# Mutating a minibinder against a Psychroflexus PepSY-like protein

The target was a putative beta-lactamase-inhibitor-like PepSY-like domain-containing protein from Psychroflexus.

Target sequence: MKKITLLLCAILVTLSSCSDDDDNTNQVLLTESEIPTAITTYVNTYFADNTIDRAVKDMDNNTIEYDIYLSGNFTLEFNADYEIIDIDGVTALPDSVIPPAILMYVNENYPQQFIKGWELEMDYQQVELNNNIEIEFTMTGEFIRVD

Starting binder: QPPLSPDERAYAILRRLYENGFEPGGPDSPLMRAYRAALREVRNSSSSEVGRMAARRLRRRFRRLLARAAQ

Predicted structure:
């Protein structure tokens, strides 16, 4: 990663002049009734055996995201439109939250591993396996690369 | 004043890249490559659940930064 190393070095030199964090993060702990219904519906649909331990509304520069902490050490993140954008766990994610093409690829190429993380980027998806391998896929589930 | 954690340092670098005109794009864009490298470095800065938690925090903050860009 020569390019990234050089870029990080240059940035480190300039960061000494920008110590302030422009992100004004306000986190509000939500009660059960304050959790958007779309989010509770998602949890009841795909994580039916888990309970919501904590829900946080995080507001940063007028951007809203929701962090949902489930029993079983799952953490879900939803955007302002209540769409799932990140799922993280220490055990396997339910197959139902993983696109079938990605499941097929992982089962064929990593038959002794399981998916413990999934995230949605702007133009691609990424999964993390229990051995910490990260794999990128197109939005249609086609393999791009292993990181 | 305590030193920044690995994920806080990584985020500061990525935010600075974004603010200096490195726009999000596909997986091969310079910003996205820097993001993936930062995630690996953050995870490997600790060999345990701490590294995983730090990587989770970085992913969330970076995704949030990109969501502002996606307007």
């Amino acid at each position: 990663m020569k390019k990234i190393t050089l870029l990080l070095c240059a940035i480190l030199v300039t960061l000494s002049s920008c110590s302030d964090d422009d992100d004004n993060t306000n986190q509000v702990l939500l009660t059960e009734s304050e959790i958007p219904t779309a989010i509770t519906t998602y949890v009841n649909t795909y994580f039916a055996d888990n309970t919501i331990d904590r829900a946080v509304k995080d507001m940063d520069n007028n951007t809203i995201e929701y962090d949902i902490y489930l029993s079983g050490n799952f953490t879900l993140e939803f955007n302002a439109d209540y769409e799932i954008i990140d799922i993280d766990g220490v055990t396997a994610l339910p197959d139902s939250v993983i696109p079938p093409a990605i499941l097929m690829y992982v089962n064929e190429n990593y038959p002794q591993q399981f998916i413990k993380g999934w995230e949605l980027e702007m133009d691609y998806q990424q999964v993390e396996l229990n051995n910490n391998i990260e794999i990128e896929f197109t939005m249609t589930g086609e393999f791009i690369r292993v990181d | 004043q305590p030193p920044l954690s690995p994920d806080e340092r990584a985020y500061a670098i990525l935010r600075r890249l974004y603010e200096n005109g490195f726009e999000p794009g596909g997986p091969d864009s310079p910003l996205m490559r820097a993001y993936r490298a930062a995630l690996r470095e953050v995870r490997n800065s600790s060999s345990s659940e701490v590294g995983r938690m730090a990587a989770r925090r970085l992913r969330r903050r970076f995704r949030r930064l990109l969501a502002r860009a996606a307007q």

All structures and binding effects here were predicted rather than measured, and they may be mistaken.

## Arg43Lys

Arg43Lys, in the binder's second helix, raised computed binding. The arginine had formed salt bridges with the target's Glu128 and Glu134, and lysine kept the same partners. Either positive side chain suited this acidic patch, so the contacts did not explain the gain. This candidate became the incumbent, the design on which further mutations were made.

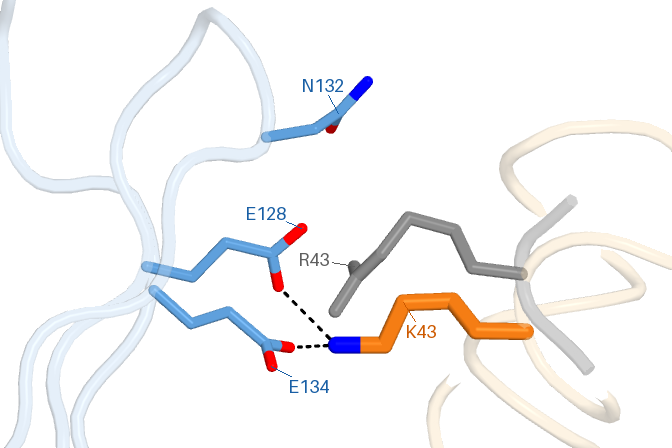
Arg43Lys beside the target's Glu128, Asn132 and Glu134, with the old side chain in gray, the new one in orange and target residues in blue. In every panel, a dashed line is a polar contact in that particular model; the discussion ignores those that don't recur across predictions.

## Arg56Gln + Leu66Tyr

With Arg56Gln + Leu66Tyr, computed binding went down sharply. In the incumbent's third helix, Arg56 paired with the target's Glu77, and Leu66 rested against its Met122. The candidate could not be placed reliably on the target. Losing a charge or crowding a hydrophobic contact could each have been responsible, and neither mutation was kept.

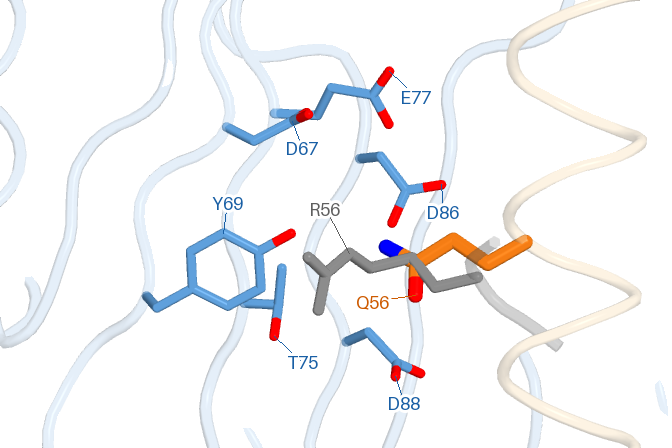
Arg56Gln among target residues including Asp67, Tyr69, Glu77 and Asp88.

## Arg16Glu + Ser48His + Ala67Pro

Arg16Glu + Ser48His + Ala67Pro made the design less likely to bind, by the model. Binder position 16 had no stable partner before or after, His48 only grazed the target's Lys116 and Asn132, and Pro67 lost alanine's faint contact with target Thr63. The binder shifted, and its Arg64 lost a hydrogen bond to the backbone of target Asp58. Proline may have distorted the end of the third helix, though it was not tested alone.

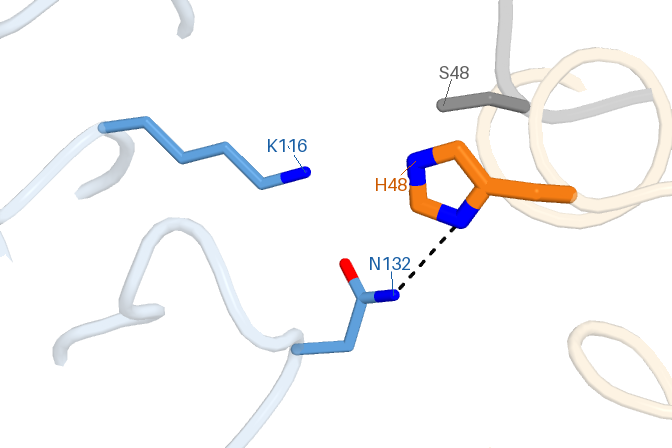
Ser48His near the target's Lys116 and Asn132.

## Ala37Val + Leu39Phe + Arg64Ala

Computed binding fell with Ala37Val + Leu39Phe + Arg64Ala. The binder's Arg64 had formed salt bridges from the third helix to the target's Asp58, Asp60 and Glu65, whereas alanine merely sat against target Asn61 in a shifted complex. In the second helix, Val37 made no lasting contact and Phe39 just brushed target Glu119. Losing the arginine's network seemed the likeliest cause.

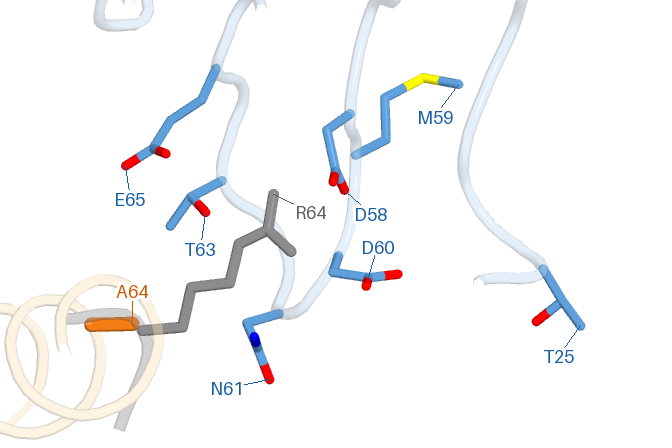
Arg64Ala with target residues including Asp58, Asp60, Asn61 and Glu65.

## Met53Glu

Met53Glu left computed binding about where it was. Neither side chain at this third-helix position held on to the target, which may be why an extra negative charge was tolerated. The incumbent kept its methionine.

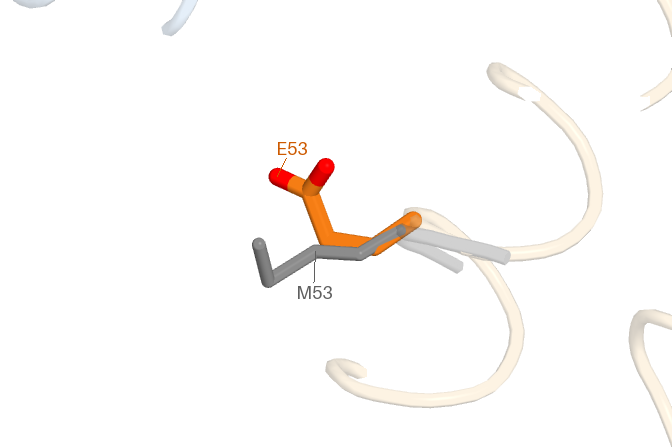
Met53Glu, with no target residue near enough to draw.

## Phe22Tyr + Arg64Leu + Leu65Ala

The candidate carrying Phe22Tyr + Arg64Leu + Leu65Ala was far less likely to bind, by the model, and no dependable complex emerged. The binder's Phe22, in a loop, had lacked a stable partner, and Leu65 had only skimmed target Asp22. Suspicion again fell on position 64, since leucine offers neither the charge nor the hydrogen bonds of an arginine side chain.

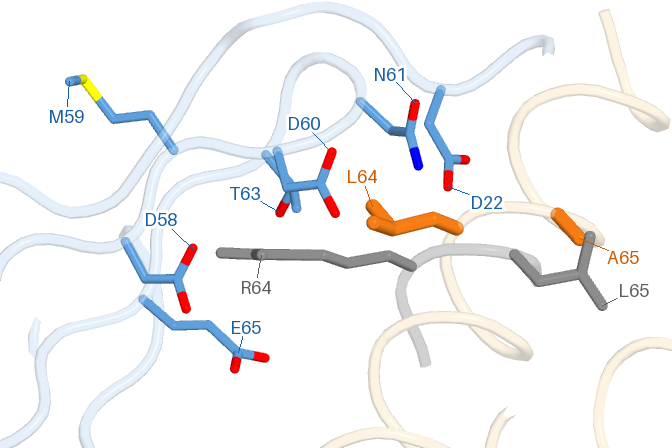
Arg64Leu and Leu65Ala with target residues including Asp22, Asp58, Asp60 and Glu65.

## Leu4Val + Ala12Val

Leu4Val + Ala12Val made no appreciable difference to computed binding. Position 4, in the binder's opening loop, and position 12, in its first helix, had no persistent target contacts in either design. Elsewhere, binder Pro24 settled against target Met122, but the incumbent stayed.

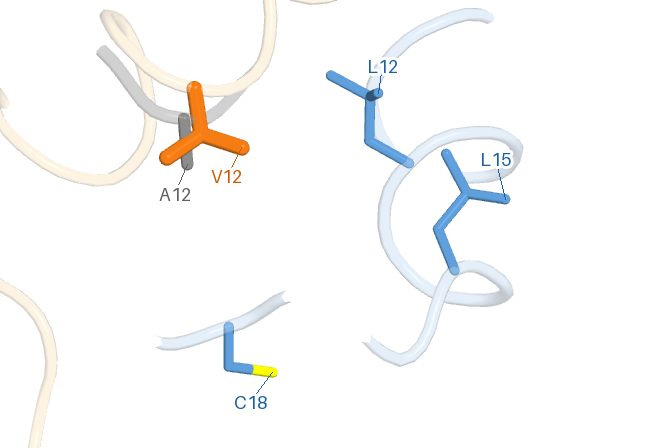
Ala12Val with the target's Leu12, Leu15 and Cys18.

## Ala34Arg + Arg61Glu + Arg64Lys

Ala34Arg + Arg61Glu + Arg64Lys lowered computed binding and left the binder's placement uncertain. Its Ala34 had not engaged the target, but Arg61 had paired with target Asp23, which a glutamate would be expected to repel. Lys64 preserved a positive charge but lacked arginine's broad hydrogen-bonding group. These effects could not be separated.

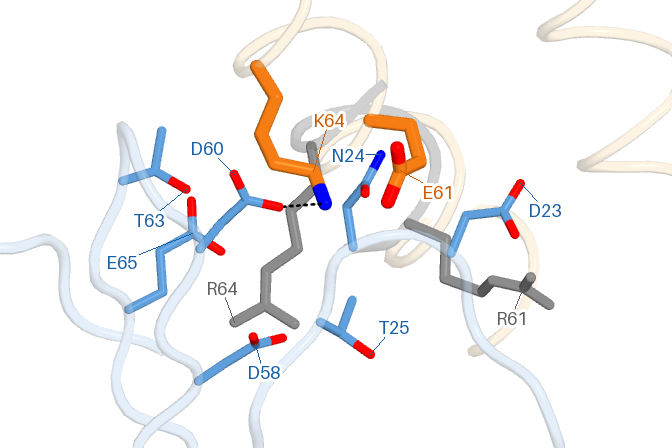
Arg64Lys and Arg61Glu with target residues including Asp23, Asp58, Asp60 and Glu65.

## Leu17Phe + Lys43Leu + Arg52Lys

Computed binding dropped steeply with Leu17Phe + Lys43Leu + Arg52Lys. Leucine removed the charge that binder Lys43 had offered the target's Glu128 and Glu134, and lysine replaced a third-helix arginine paired with target Asp88. Binder Leu17 had no regular partner. Disrupted salt bridges were a plausible cause, but there was no trustworthy complex in which to check.

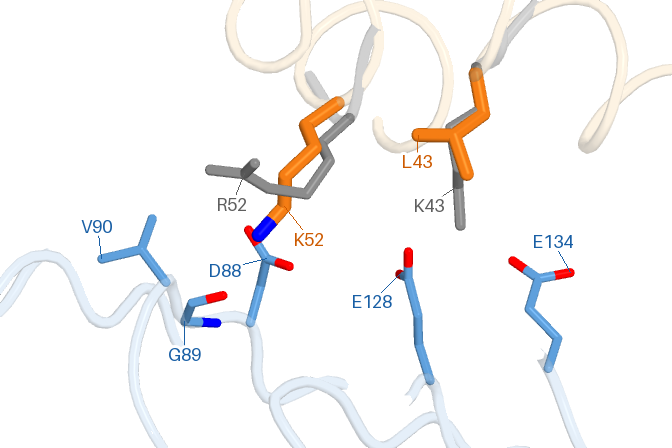
Arg52Lys and Lys43Leu, overlaid on the incumbent's pose, with target residues including Asp88, Glu128 and Glu134.

## Asp28Gly + Tyr35Arg + Met53Glu

Asp28Gly + Tyr35Arg + Met53Glu made the design more likely to bind, by the model. In the second helix, Tyr35 had hydrogen-bonded to target Glu121, and arginine instead formed salt bridges with the target's Glu119 and Glu121, a natural match for neighboring acids. The binder's Gly28 gave up a loop salt bridge to target Arg145, while its Glu53 hydrogen-bonded to target Tyr69 as the complex shifted.

Met53Glu alone had been neutral, so the gain probably required at least one of the other mutations. All three were carried forward in the new incumbent.

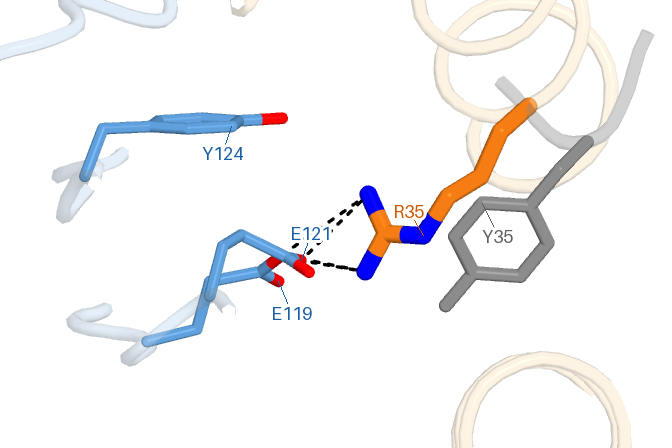
Tyr35Arg beside the target's Glu119, Glu121 and Tyr124.

## Leu17Phe + Arg57Tyr

After Leu17Phe + Arg57Tyr, computed binding was much lower. Neither position, in the first and third helices respectively, had a lasting target contact before or after. Yet the binder moved, losing the hydrogen bonds from its Arg52 to target Asn73 and from its Glu53 to target Tyr69. The new aromatic rings may have acted indirectly, through helix packing.

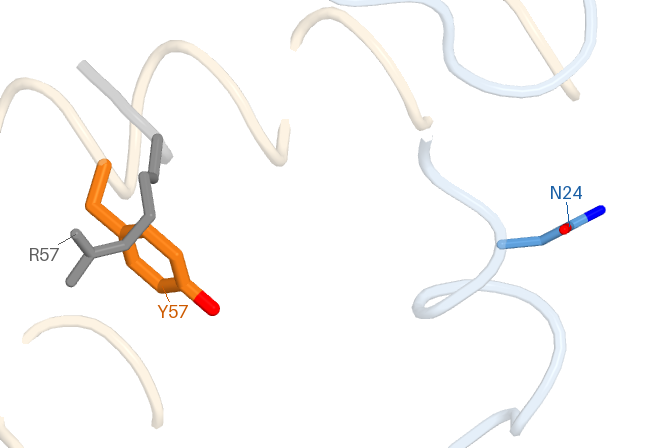
Arg57Tyr near the target's Asn24.

## Arg35Tyr + Arg52Ala

Arg35Tyr + Arg52Ala left the design far less likely to bind, by the model. Tyr35 recovered its hydrogen bond to target Glu121 at the expense of arginine's salt bridges. Binder Arg52 had paired with target Asp88, hydrogen-bonded to the target backbone at Asn73 and Asp88, and lain against the adjoining Gly89 and Val90. Alanine scarcely reached Asp88, and the binder shifted.

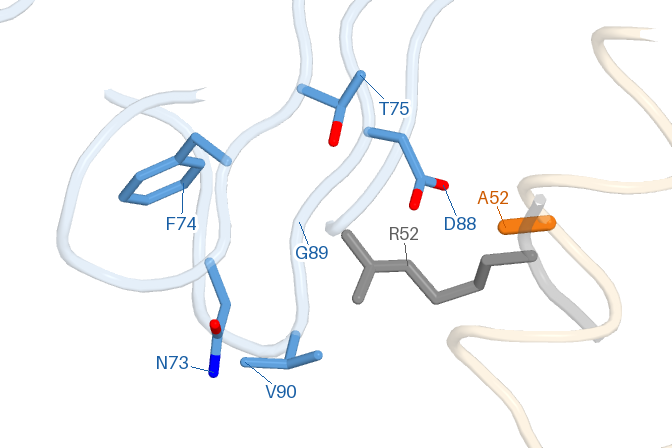
Arg52Ala with target residues including Asn73, Asp88, Gly89 and Val90.

## Arg52Ala

On its own, Arg52Ala sent computed binding down. The network around the target's Asn73 and Asp88 again shrank to a glancing contact, this time isolating the value of the arginine. The decline was smaller than with Arg35Tyr included, suggesting that binder Arg35 contributed too. Both arginines stayed.

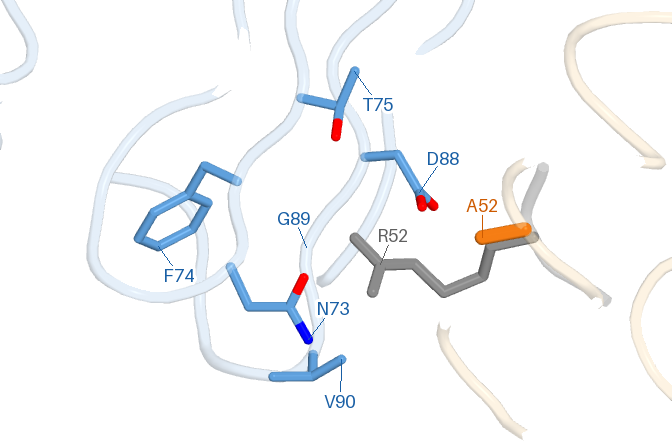
Arg52Ala as a single mutation, beside the target's Asn73 to Thr75 and Asp88 to Val90.

## Glu53Ile + Arg56Met

Glu53Ile + Arg56Met brought a large fall in computed binding. The binder's Ile53 still touched target Tyr69 but could not hydrogen-bond to it. Its Arg56 had lain against the target's Thr75 and Glu77, whereas methionine leaned on Asp67 and Tyr69. Hydrophobic contact was apparently a poor substitute for polar side chains on this acidic stretch of strands.

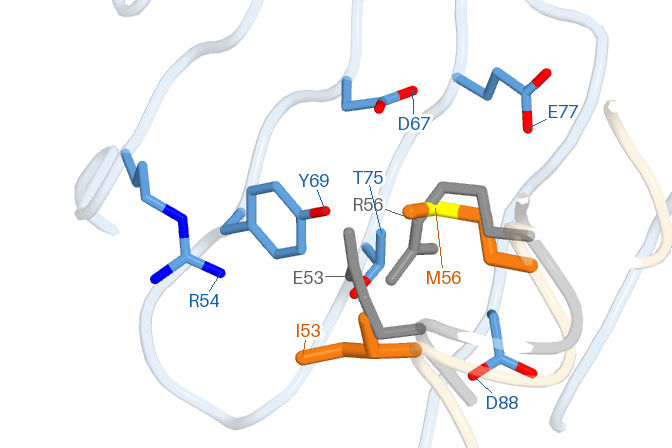
Arg56Met and Glu53Ile with target residues including Asp67, Tyr69, Thr75 and Glu77.

## Gln1Lys + Arg63Lys

By the model, Gln1Lys + Arg63Lys made binding much less likely, and the candidate found no reliable position. Gln1, at the binder's tip, had no stable partner, while Arg63 in the third helix had bridged the target's Glu65 and Glu77. Lysine may have been unable to span those acids, although the terminal mutation could not be ruled out.

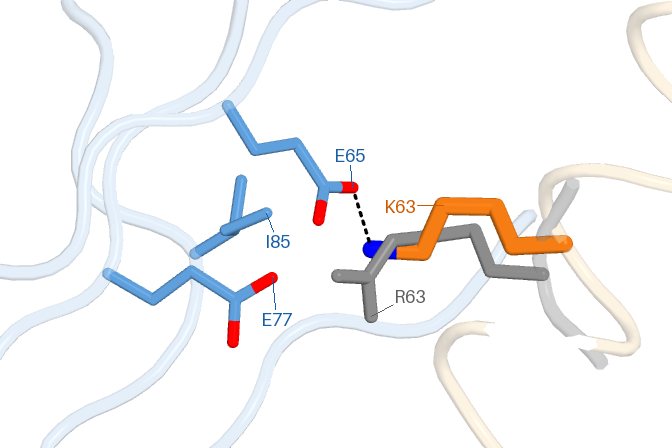
Arg63Lys with the target's Glu65, Glu77 and Ile85.

## Leu17Met + Arg60Phe

Computed binding went up with Leu17Met + Arg60Phe. In the third helix, Arg60 had formed salt bridges with the target's Asp58, Glu65, Asp67 and Glu77. Phenylalanine gave these up and lay against the target's Thr25, Asp58, Thr63 and Glu65, a reminder that polar residues also offer carbon surfaces to a ring. Binder position 17 remained without a steady partner.

The binder also shifted. Its Arg36 and Arg40 gained salt bridges to target Glu121 and Asp147 respectively, while its Arg59 and Arg64 lost those to target Glu119 and Asp58. The benefit may have come from this overall fit, and neither mutation could be credited alone. Both entered the incumbent.

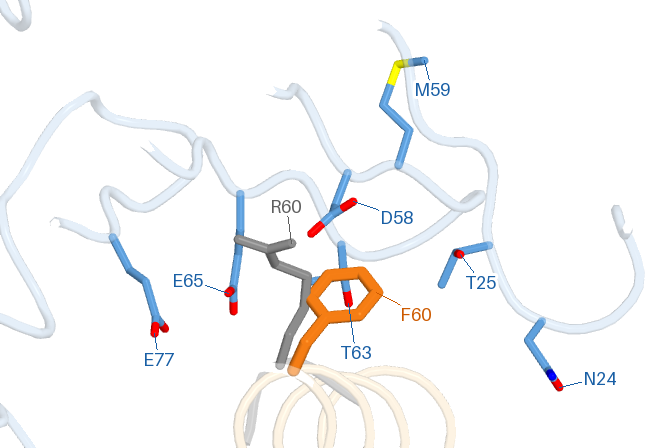
Arg60Phe among target residues including Thr25, Asp58, Thr63 and Glu65.

## Glu49Ser

Glu49Ser drove computed binding far down. Neither side chain at this third-helix position consistently touched the target, but the binder moved, and its Arg36 and Arg40 lost their newly gained salt bridges. The glutamate may have supported the binder's own structure, though its contacts gave no direct explanation.

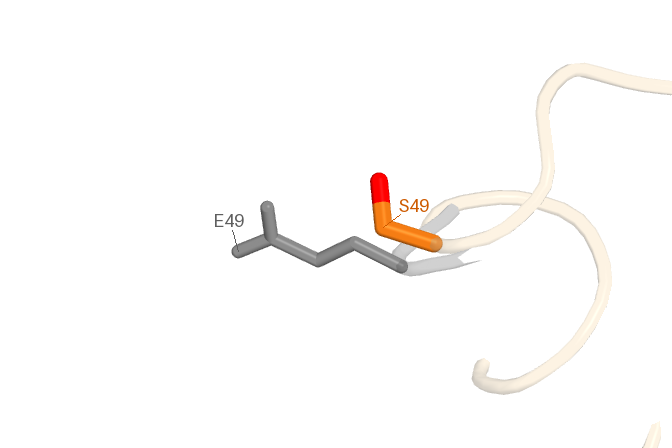
Glu49Ser, with no target residue close enough to show.

## Asn20Ala

With Asn20Ala, the design was about as likely to bind as before, by the model. This first-helix position had no sustained target contact with either side chain, and the mutation was not adopted.

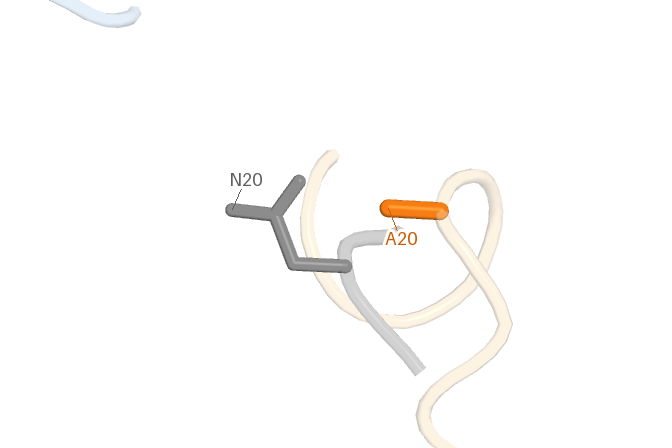
Asn20Ala, with no target residue within drawing distance.

## Asn20Ala + Phe22Leu + Arg61Asn

Asn20Ala + Phe22Leu + Arg61Asn cut computed binding heavily, leaving no convincing complex. None of these binder residues had a firm target contact in the incumbent. Since Asn20Ala alone was neutral, altered loop packing at position 22 or lost charge at position 61 seemed more plausible causes, but the contacts did not settle it.

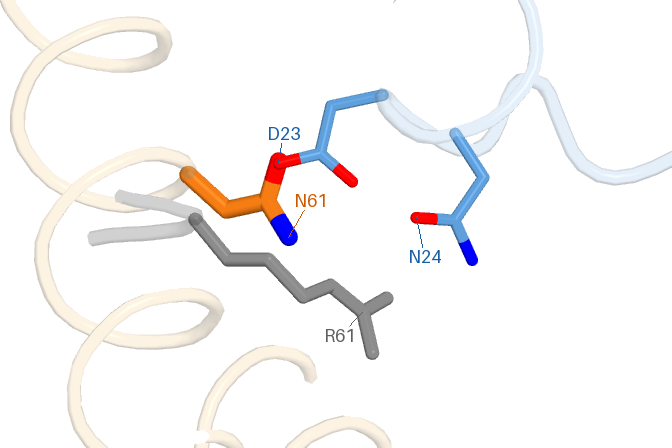
Arg61Asn near the target's Asp23 and Asn24.

## The final design and what the target favored

The best design was the candidate that added Leu17Met + Arg60Phe. In full it carried Leu17Met + Asp28Gly + Tyr35Arg + Arg43Lys + Met53Glu + Arg60Phe. Its computed binding was far above that of the starting binder, and its interface was predicted with confidence.

Final binder: QPPLSPDERAYAILRRMYENGFEPGGPGSPLMRARRAALREVKNSSSSEVGREAARRLRFRFRRLLARAAQ

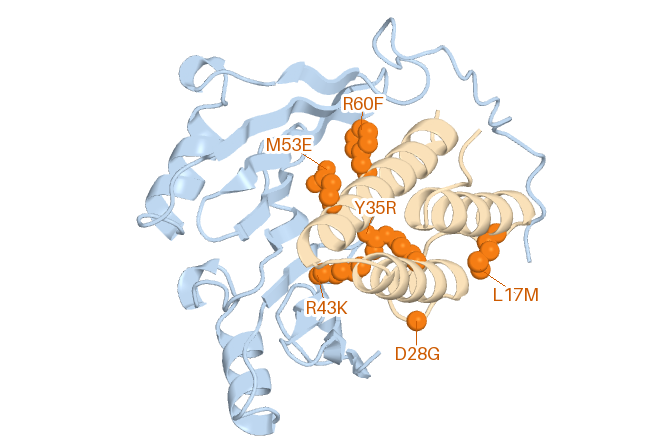
The whole final complex, with the target in pale blue, the binder in pale orange and side chains that differ from the start as orange spheres.

The predictions favored positively charged helices laid across the target's acidic strands. On the binder's second helix, that meant Arg35 facing target Glu119 and Glu121, Arg36 and Arg40 reaching the target's patch of Glu134, Glu136 and Asp147, and lysine in preference to arginine at position 43, beside target Asp88 and Glu128.

On the third helix, the clearest case was Arg52, which engaged both the charge and the backbone of target Asp88. Binder arginines 56, 59, 63, 64 and 68 supplied further salt bridges. Glutamate at 53, hydrogen-bonded to target Tyr69, and phenylalanine at 60, against target Thr25 and Thr63, were also favored, though only in combination with other mutations.

The predictions argued against trimming binder Arg52 to alanine or changing Glu49 to serine, even though the latter had no steady target contact. With less certainty, because the mutations came in groups, they also argued against a proline late in the third helix, neutral side chains at 35, 43, 56 or 64, and treating lysine as a stand-in for arginine at 52, 63 or 64.